The target was the PTS fructose transporter subunit IIA from Cellvibrionales: MTKISDVLTPEMSLCDLKWSSKKKVFENLAQFISQNLEGGADRAEALLQSMVARERLGSTGIGQGVAVPHCRVTGITRVYGCIIKLNLSIDYDALDQQPVDLIFALVVPDEYNDDHLETLSCVTRVLQSSSSQKKLRACRNNQQLFNTLIKLEQSI

The starting design was an 86-residue minibinder: GSKRELVRLVREYLREIKRLLRQIHRRIREHPGNRTPAQQPELLNLILQLFGAFDSMYYFFTKRFGEENFERVVDEYFFKGKYPEN

In silico complex, binder last:
């Protein structure tokens, strides 16, 4: 089964970001992730549209300040993960109506594959724990954010 | 034709999504201490089912009808009411 360590790298882990609204978060995620996608950075607009289209169906804010935005994208062969911690939480229309500061974005290939839903499930299980959230929120830099998340997955 | 089939499939998925959202919101309301999915296994299962329903709807509809057509139909039927009525 796919693990978080299979889809996330230290370079895709960003701590203490000052992205101040849900719109800004989605725009910046699309720009940042697209720089690392197969096919290059010119995919940012398409990625943004896909993430927004998914979010419009229903918020990916799962509660207690955590969100998991995700979408399918054509032309990639593997899953791309990106974890970010915002310096200030933002309005996200989350399921519990609390603001969000801890976000894991997941971009998957445009194919029907239950493994991609399993990856989303795995990420959600790790991030739903108050203990995990506390440890992730204590991180002070990108490398620590990455290392902490990988350690948390290993302890499940 | 194909438009009638698209509208029918969208309605079926939105009915399931609305059912799940009502259950999720009810459980959050009944447990107002900002309980996490970890503190309510049933809430976690509902959230994962909701994500699966959205993913399936997005995948099959965009593959079959194109992303622009899917978004137009969802805008018309989803945003006219927050969720489809029973």
């Amino acid at each position: 089964m796919t693990k978080i360590s299979d889809v996330l790298t230290p370079e895709m882990s960003l701590c203490d970001l000052k992205w101040s609204s849900k719109k800004k978060v989605f725009e910046n995620l699309a720009q940042f992730i697209s720089q690392n996608l197969e096919g290059g950075a010119d995919r940012a607009e398409a990625l943004l549209q896909s993430m927004v289209a998914r979010e419009r169906l229903g918020s990916t804010g799962i509660g207690q300040g955590v969100a998991v935005p995700h979408c399918r994208v054509t032309g990639i062969t593997r899953v791309y993960g990106c974890i970010i911690k915002l310096n200030l939480s933002i309005d996200y229309d989350a399921l519990d109506q609390q603001p969000v500061d801890l976000i894991f974005a997941l971009v998957v290939p445009d194919e029907y594959n239950d493994d991609h839903l399993e990856t989303l499930s795995c990420v959600t299980r790790v991030l739903q724990s108050s203990s995990s959230q506390k440890k992730l929120r204590a991180c002070r830099n990108n490398q620590q954010l990455f290392n902490t998340l990988i350690k948390l997955e290993q302890s499940i | 034709g194909s438009k009638r089939e698209l509208v029918r499939l969208v309605r079926e998925y939105l009915r399931e999504i609305k059912r799940l959202l009502r259950q999720i919101h009810r459980r959050i309301r009944e447990h107002p201490g900002n309980r996490t999915p970890a503190q309510q296994p049933e809430l976690l299962n509902l959230i994962l089912q909701l994500f699966g329903a959205f993913d399936s709807m997005y995948y099959f509809f965009t593959k079959r009808f194109g992303e622009e057509n899917f978004e137009r139909v969802v805008d018309e039927y989803f945003f006219k009411g927050k969720y489809p009525e029973n």

The site on the target offered nonpolar surfaces at Leu57, Ile62, Val68 and Leu95, alongside His70 and the positively charged Arg54, Arg56 and Arg72. The binder met it mainly through helix 2, with helix 1 touching target Leu95 and Asp96, and helix 3 lying against target Ala53, Arg56 and Leu57. All structures and effects on binding described here were computed, not measured.

Each mutant was built on, and compared with, the best design up to that point, called the working design.

## Mutant 1: Asn34→Ser

Judged against the starting design, Asn34→Ser made no appreciable difference to predicted binding. This binder loop residue had formed a backbone hydrogen bond to target Gln64, which serine only grazed. Meanwhile, binder Leu44 gained contact with target Thr124. The loop's hydrogen bond appeared dispensable, and the change was not kept.

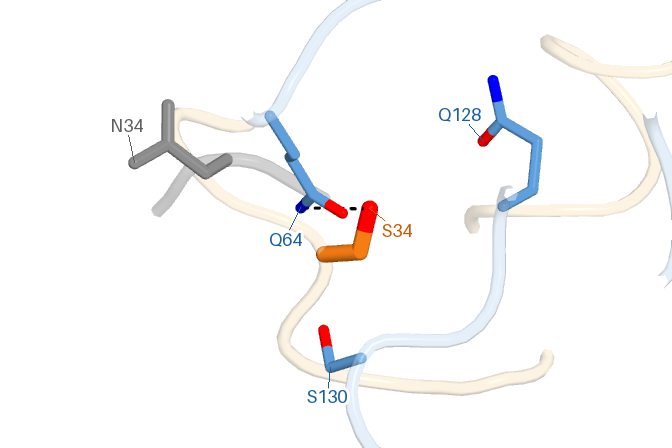
Asn34→Ser near target Gln64, Gln128 and Ser130, with the old binder overlaid on the new pose, the old side chain gray, the new one orange and target residues blue. Each close-up shows one of several predicted models, with close polar atoms joined by dashes; the description keeps to bonds found in a majority of the models.

## Mutant 2: Ala38→Tyr + Phe70→Arg

The pair Ala38→Tyr + Phe70→Arg roughly matched the working design in modelled binding. In helix 2, alanine had touched target Gln128 and made a backbone hydrogen bond to it, whereas tyrosine lay against target Gly63, Gln64 and Asp96. In helix 3, position 70 exchanged packing on target Leu57 for a salt bridge to target Asp110, while binder Lys63 lost its own bridge to that aspartate. Gains and losses may have cancelled, and neither change was retained.

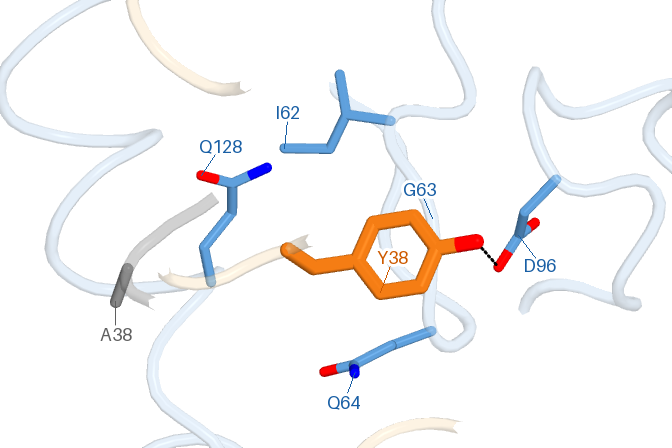
Ala38→Tyr with target Ile62, Gly63, Gln64, Asp96 and Gln128, the old binder overlaid on the new pose.

## Mutant 3: Phe54→Ile

With the working design as the baseline, Phe54→Ile greatly raised predicted affinity. At this helix 2 position, isoleucine kept phenylalanine's contacts with target Arg54 and Leu57 but not Gly58. Next door, binder Asp55 gained a salt bridge to target Arg54 and hydrogen bonds to target His70 and His116.

The smaller hydrophobic side chain probably let its neighbour settle among these polar partners, outweighing losses elsewhere, such as the loop's hydrogen bond to target Gln64. Ile54 was carried forward.

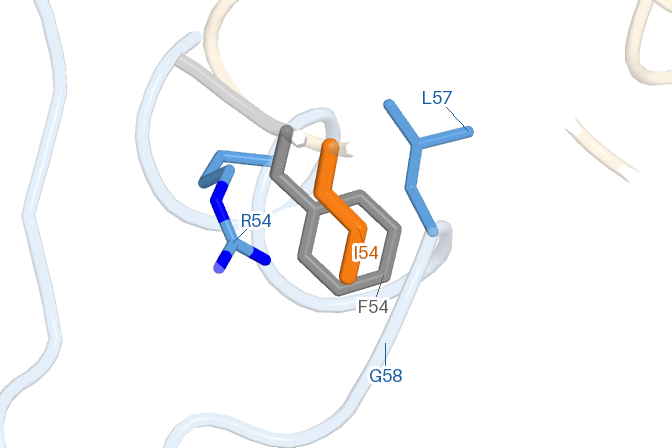
Phe54→Ile beside target Arg54, Leu57 and Gly58.

## Mutant 4: Phe51→Trp + Tyr59→Ser

The Phe51→Trp + Tyr59→Ser mutant was expected to bind less tightly than the working design. Both changes lay in helix 2. Tryptophan kept phenylalanine's contacts with target Thr60, Ile62 and Val68 and added His70 and Leu120, while serine gave up tyrosine's packing against target Arg72. Binder Asp55 switched its salt bridge from target Arg54 to Arg72 and lost its hydrogen bond to target His70. Either change could have disturbed that network, and both were dropped.

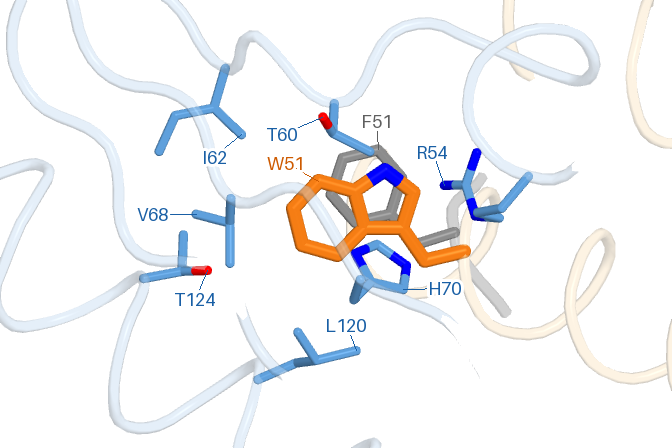
Phe51→Trp among target Arg54, Thr60, Ile62, Val68, His70, Leu120 and Thr124.

## Mutant 5: Ile17→Leu + Ile54→Ser

Setting Ile17→Leu + Ile54→Ser against the working design gave the latter a large advantage in computed binding. Position 17, in helix 1, only brushed target Leu57 with either side chain. Ser54 still touched target Arg54 but no longer covered Leu57, and binder Asp55 lost its hydrogen bond to target His70. The loss of nonpolar packing at position 54 seemed the likelier cause, although that change was not tested alone. Neither was kept.

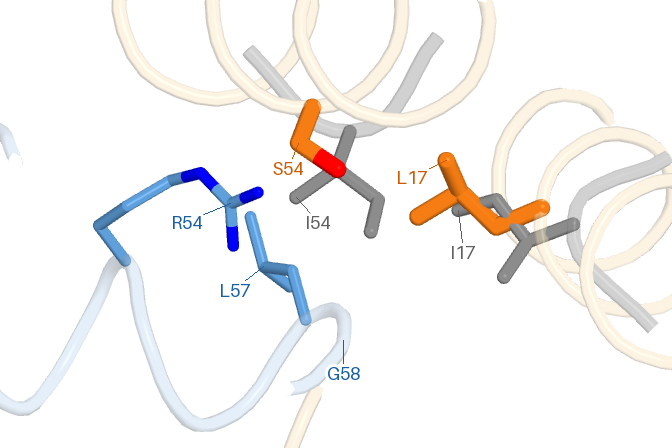
Ile17→Leu + Ile54→Ser with target Arg54, Leu57 and Gly58.

## Mutant 6: Ile24→Met + Ile54→Asp

With Ile24→Met + Ile54→Asp, the predicted grip on the target was far looser than before. Ile24, in helix 1, had rested on target Leu95, and Ile54 on target Arg54 and Leu57. The mutant could not be placed reliably on the target, so its contacts were unknown. Burying a charge against leucine would plausibly be costly, but a contribution from Met24 could not be excluded. Both isoleucines stayed.

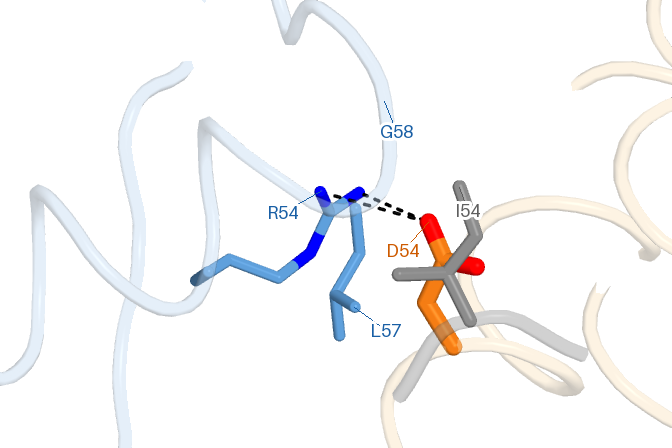
Ile54→Asp in an uncertain placement near target Arg54, Leu57 and Gly58.

## Mutant 7: Pro41→Glu

Judged against the working design, Pro41→Glu conferred improved predicted binding. Proline, early in helix 2, had made no lasting contact with the target, whereas glutamate formed a salt bridge with target Arg125. Binder Gln40 also gained packing and a hydrogen bond with target Gln128, and binder Leu44 reached target Thr124. The benefit could have come from the new charge or from removing proline, whose ring constrains the backbone. Glu41 joined the working design.

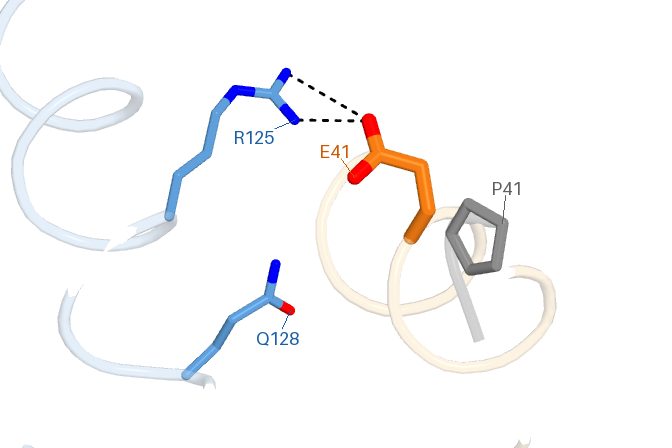
Pro41→Glu beside target Arg125 and Gln128.

## Mutant 8: Gly52→Asp

Gly52→Asp stood about level with the working design in modelled binding. Glycine, in helix 2, had scarcely reached target Leu117, while aspartate packed against it and hydrogen-bonded to target Tyr112. However, binder Tyr83 lost a hydrogen bond to the backbone of target Leu57. That loss, or the cost of stripping water from a carboxylate, may have offset the gains. Glycine was retained.

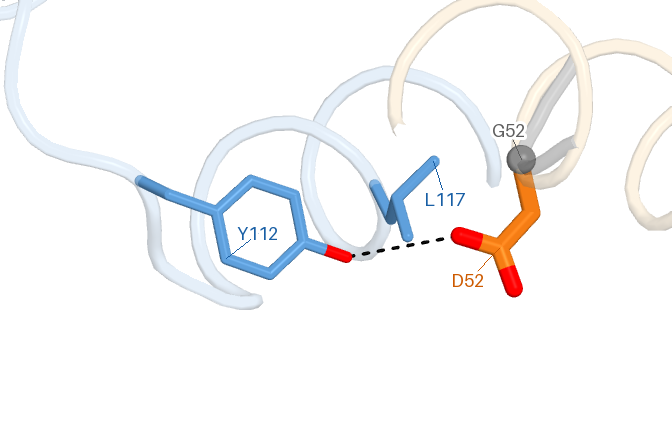
Gly52→Asp with target Tyr112 and Leu117.

## Mutant 9: Phe78→Lys

Phe78→Lys kept predicted affinity near the working design's baseline. Phenylalanine, in helix 3, had no consistent target contact, and lysine merely skimmed target Arg56. Binder Met57 and Phe79 both lost packing against target Leu57, at no evident net cost. Position 78 appeared peripheral, and this mutant was set aside.

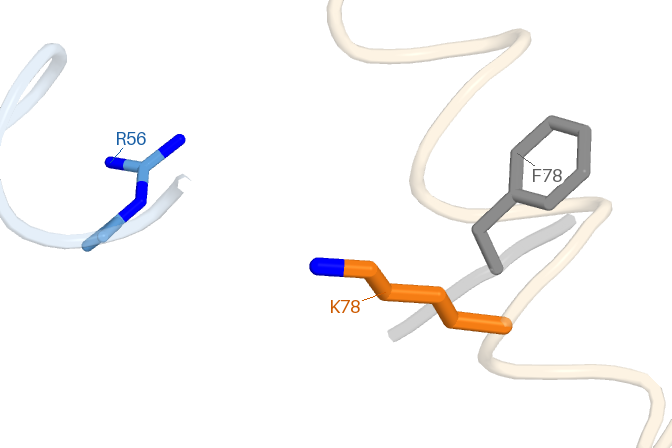
Phe78→Lys near target Arg56.

## Mutant 10: Phe61→Leu + Phe78→Lys

The Phe61→Leu + Phe78→Lys mutant was predicted to bind more tightly than the working design. Neither position held a stable target contact before or after. Elsewhere, binder Glu71 gained a salt bridge to target Arg56, and binder Tyr83 lost its hydrogen bond to the backbone of target Leu57.

Because Lys78 alone had been neutral, the comparison pointed to Leu61 in helix 2, acting by itself or together with the lysine. Direct contacts did not explain the gain, though repacking between the binder's helices was one possibility. Both changes were carried forward.

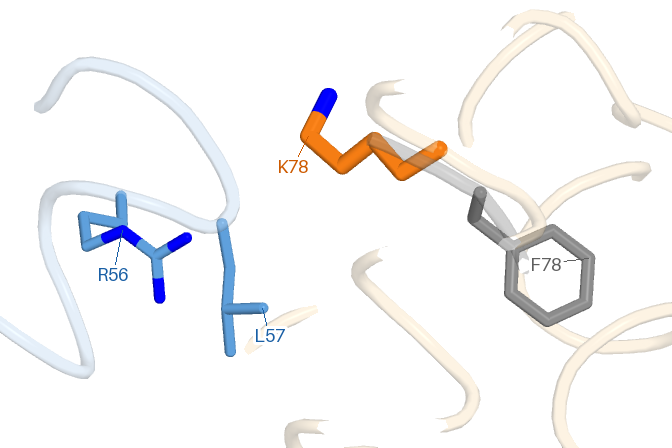
Phe78→Lys in the double mutant, with target Arg56 and Leu57.

## Mutant 11: Leu44→Tyr

Leu44→Tyr versus the working design was a tie in computed binding. Leucine, in helix 2, had touched target Thr124, Arg125 and Gln128, and tyrosine kept all but Arg125. Binder Glu41 lost its salt bridge to that arginine, and binder Gln40 its packing on target Gln128. This end of the interface seemed tolerant of rearrangement. Leu44 remained.

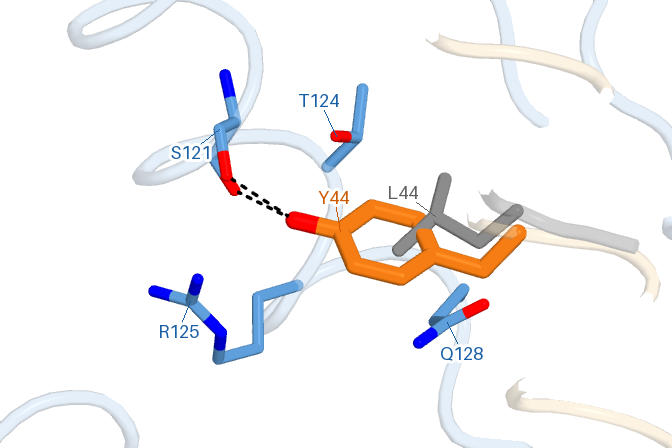
Leu44→Tyr alongside target Ser121, Thr124, Arg125 and Gln128.

## Mutant 12: Phe79→Tyr

The modelled grip of the Phe79→Tyr mutant was no tighter or looser than before. Phenylalanine, in helix 3, had made only glancing contact with target Arg56. Tyrosine, with its added hydroxyl, packed against target Leu57 and hydrogen-bonded to its backbone, but the bridge between binder Glu71 and target Arg56 disappeared. The trade appeared even, and the change was not adopted.

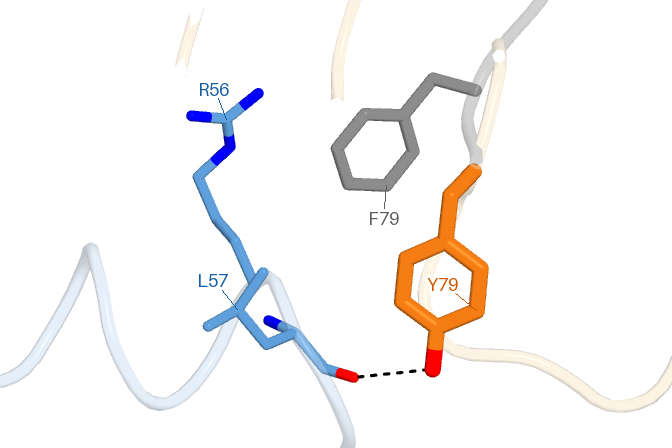
Phe79→Tyr beside target Arg56 and Leu57.

## Mutant 13: Leu48→Phe + Phe70→Asn

Relative to the working design, Leu48→Phe + Phe70→Asn sharply diminished predicted binding. In helix 2, leucine had rested on target Leu120 and Ser121, whereas phenylalanine lay on Ser121 and Thr124. Asn70 lost the contact with target Leu57 and found no replacement.

A poor fit of the ring at position 48, less cover for target Leu57, or both could have been responsible. Mutant 2 had lost Phe70 without a net penalty, but it had also gained other contacts in a different background. Both changes were discarded.

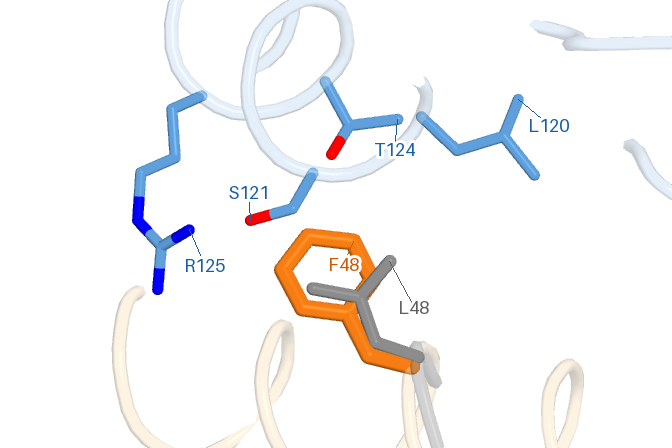
Leu48→Phe with target Leu120, Ser121, Thr124 and Arg125.

## Mutant 14: Glu41→Arg

Glu41→Arg performed about as well as the working design in predicted binding. The salt bridge to target Arg125 vanished, and the new side chain found no regular partner on the target. Since even a charge reversal was tolerated, the gain in mutant 7 probably owed more to removing proline than to pairing charges. Glu41 stayed.

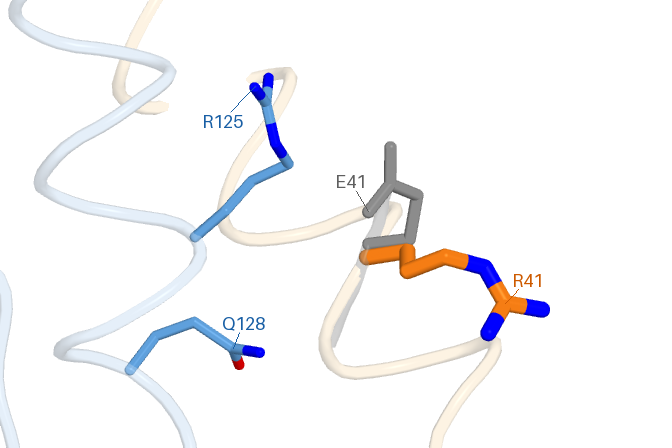
Glu41→Arg near target Arg125 and Gln128.

## Mutant 15: Met57→Trp

Met57→Trp lowered predicted affinity from the working design's baseline. The binder's methionine, in helix 2, had packed against the target's Leu57, but tryptophan made no sustained target contact. Binder Tyr58 also lost contact with target Ala53, and binder Glu71 its bridge to target Arg56. The bulky, rigid ring probably could not fit where a flexible chain had. Methionine was kept.

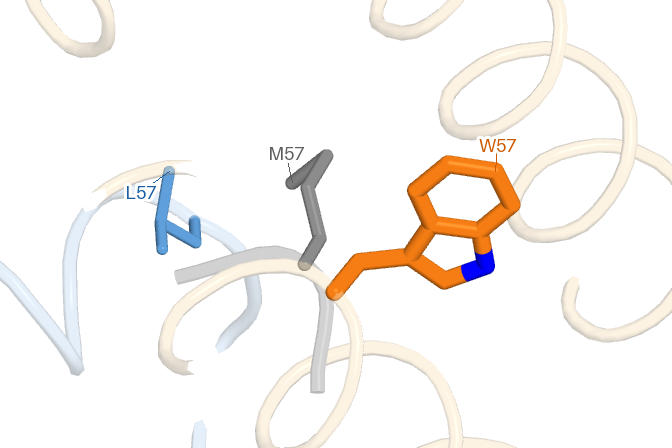
Binder Met57→Trp beside target Leu57.

## The best design and what the target favored

The best design was mutant 10, which carried Pro41→Glu + Phe54→Ile + Phe61→Leu + Phe78→Lys. It was predicted to bind far better than the start, and its interface was modelled with confidence.

Its sequence was: GSKRELVRLVREYLREIKRLLRQIHRRIREHPGNRTPAQQEELLNLILQLFGAIDSMYYFLTKRFGEENFERVVDEYKFKGKYPEN

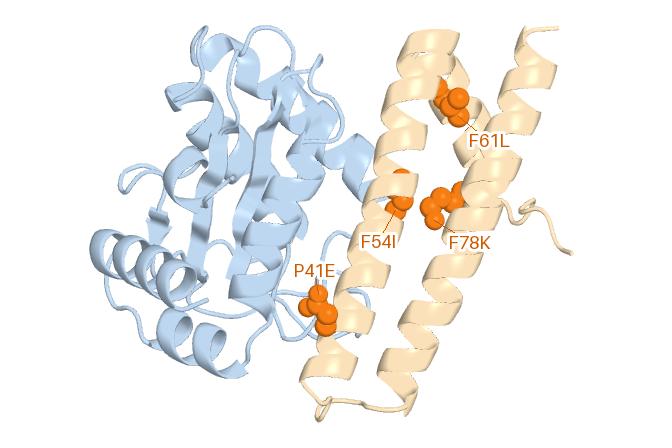
The whole final complex, with the target pale blue, the binder pale orange and side chains that differ from the start as orange spheres.

The predictions favored a hydrophobic face on binder helix 2, with Leu48 against target Leu120 and Ser121, Phe51 against target Thr60, Ile62, Val68 and His70, and a medium-sized nonpolar residue at position 54. There, isoleucine joined binder Met57, Tyr58 and Phe70 around target Leu57. Acidic side chains complemented this face, with binder Asp55 engaging target Arg54, His70 and His116, and binder Glu71 and Asp75 pairing with target Arg56. The predictions also preferred either tested charge to proline at binder position 41, and Leu61 with Lys78 away from direct contact.

On the binder, they disfavored phenylalanine at position 54 and tryptophan at 57. On the less certain evidence of paired changes, they also argued against serine or aspartate at 54, larger side chains at 48 and 51, and small polar replacements for the rings at 59 and 70.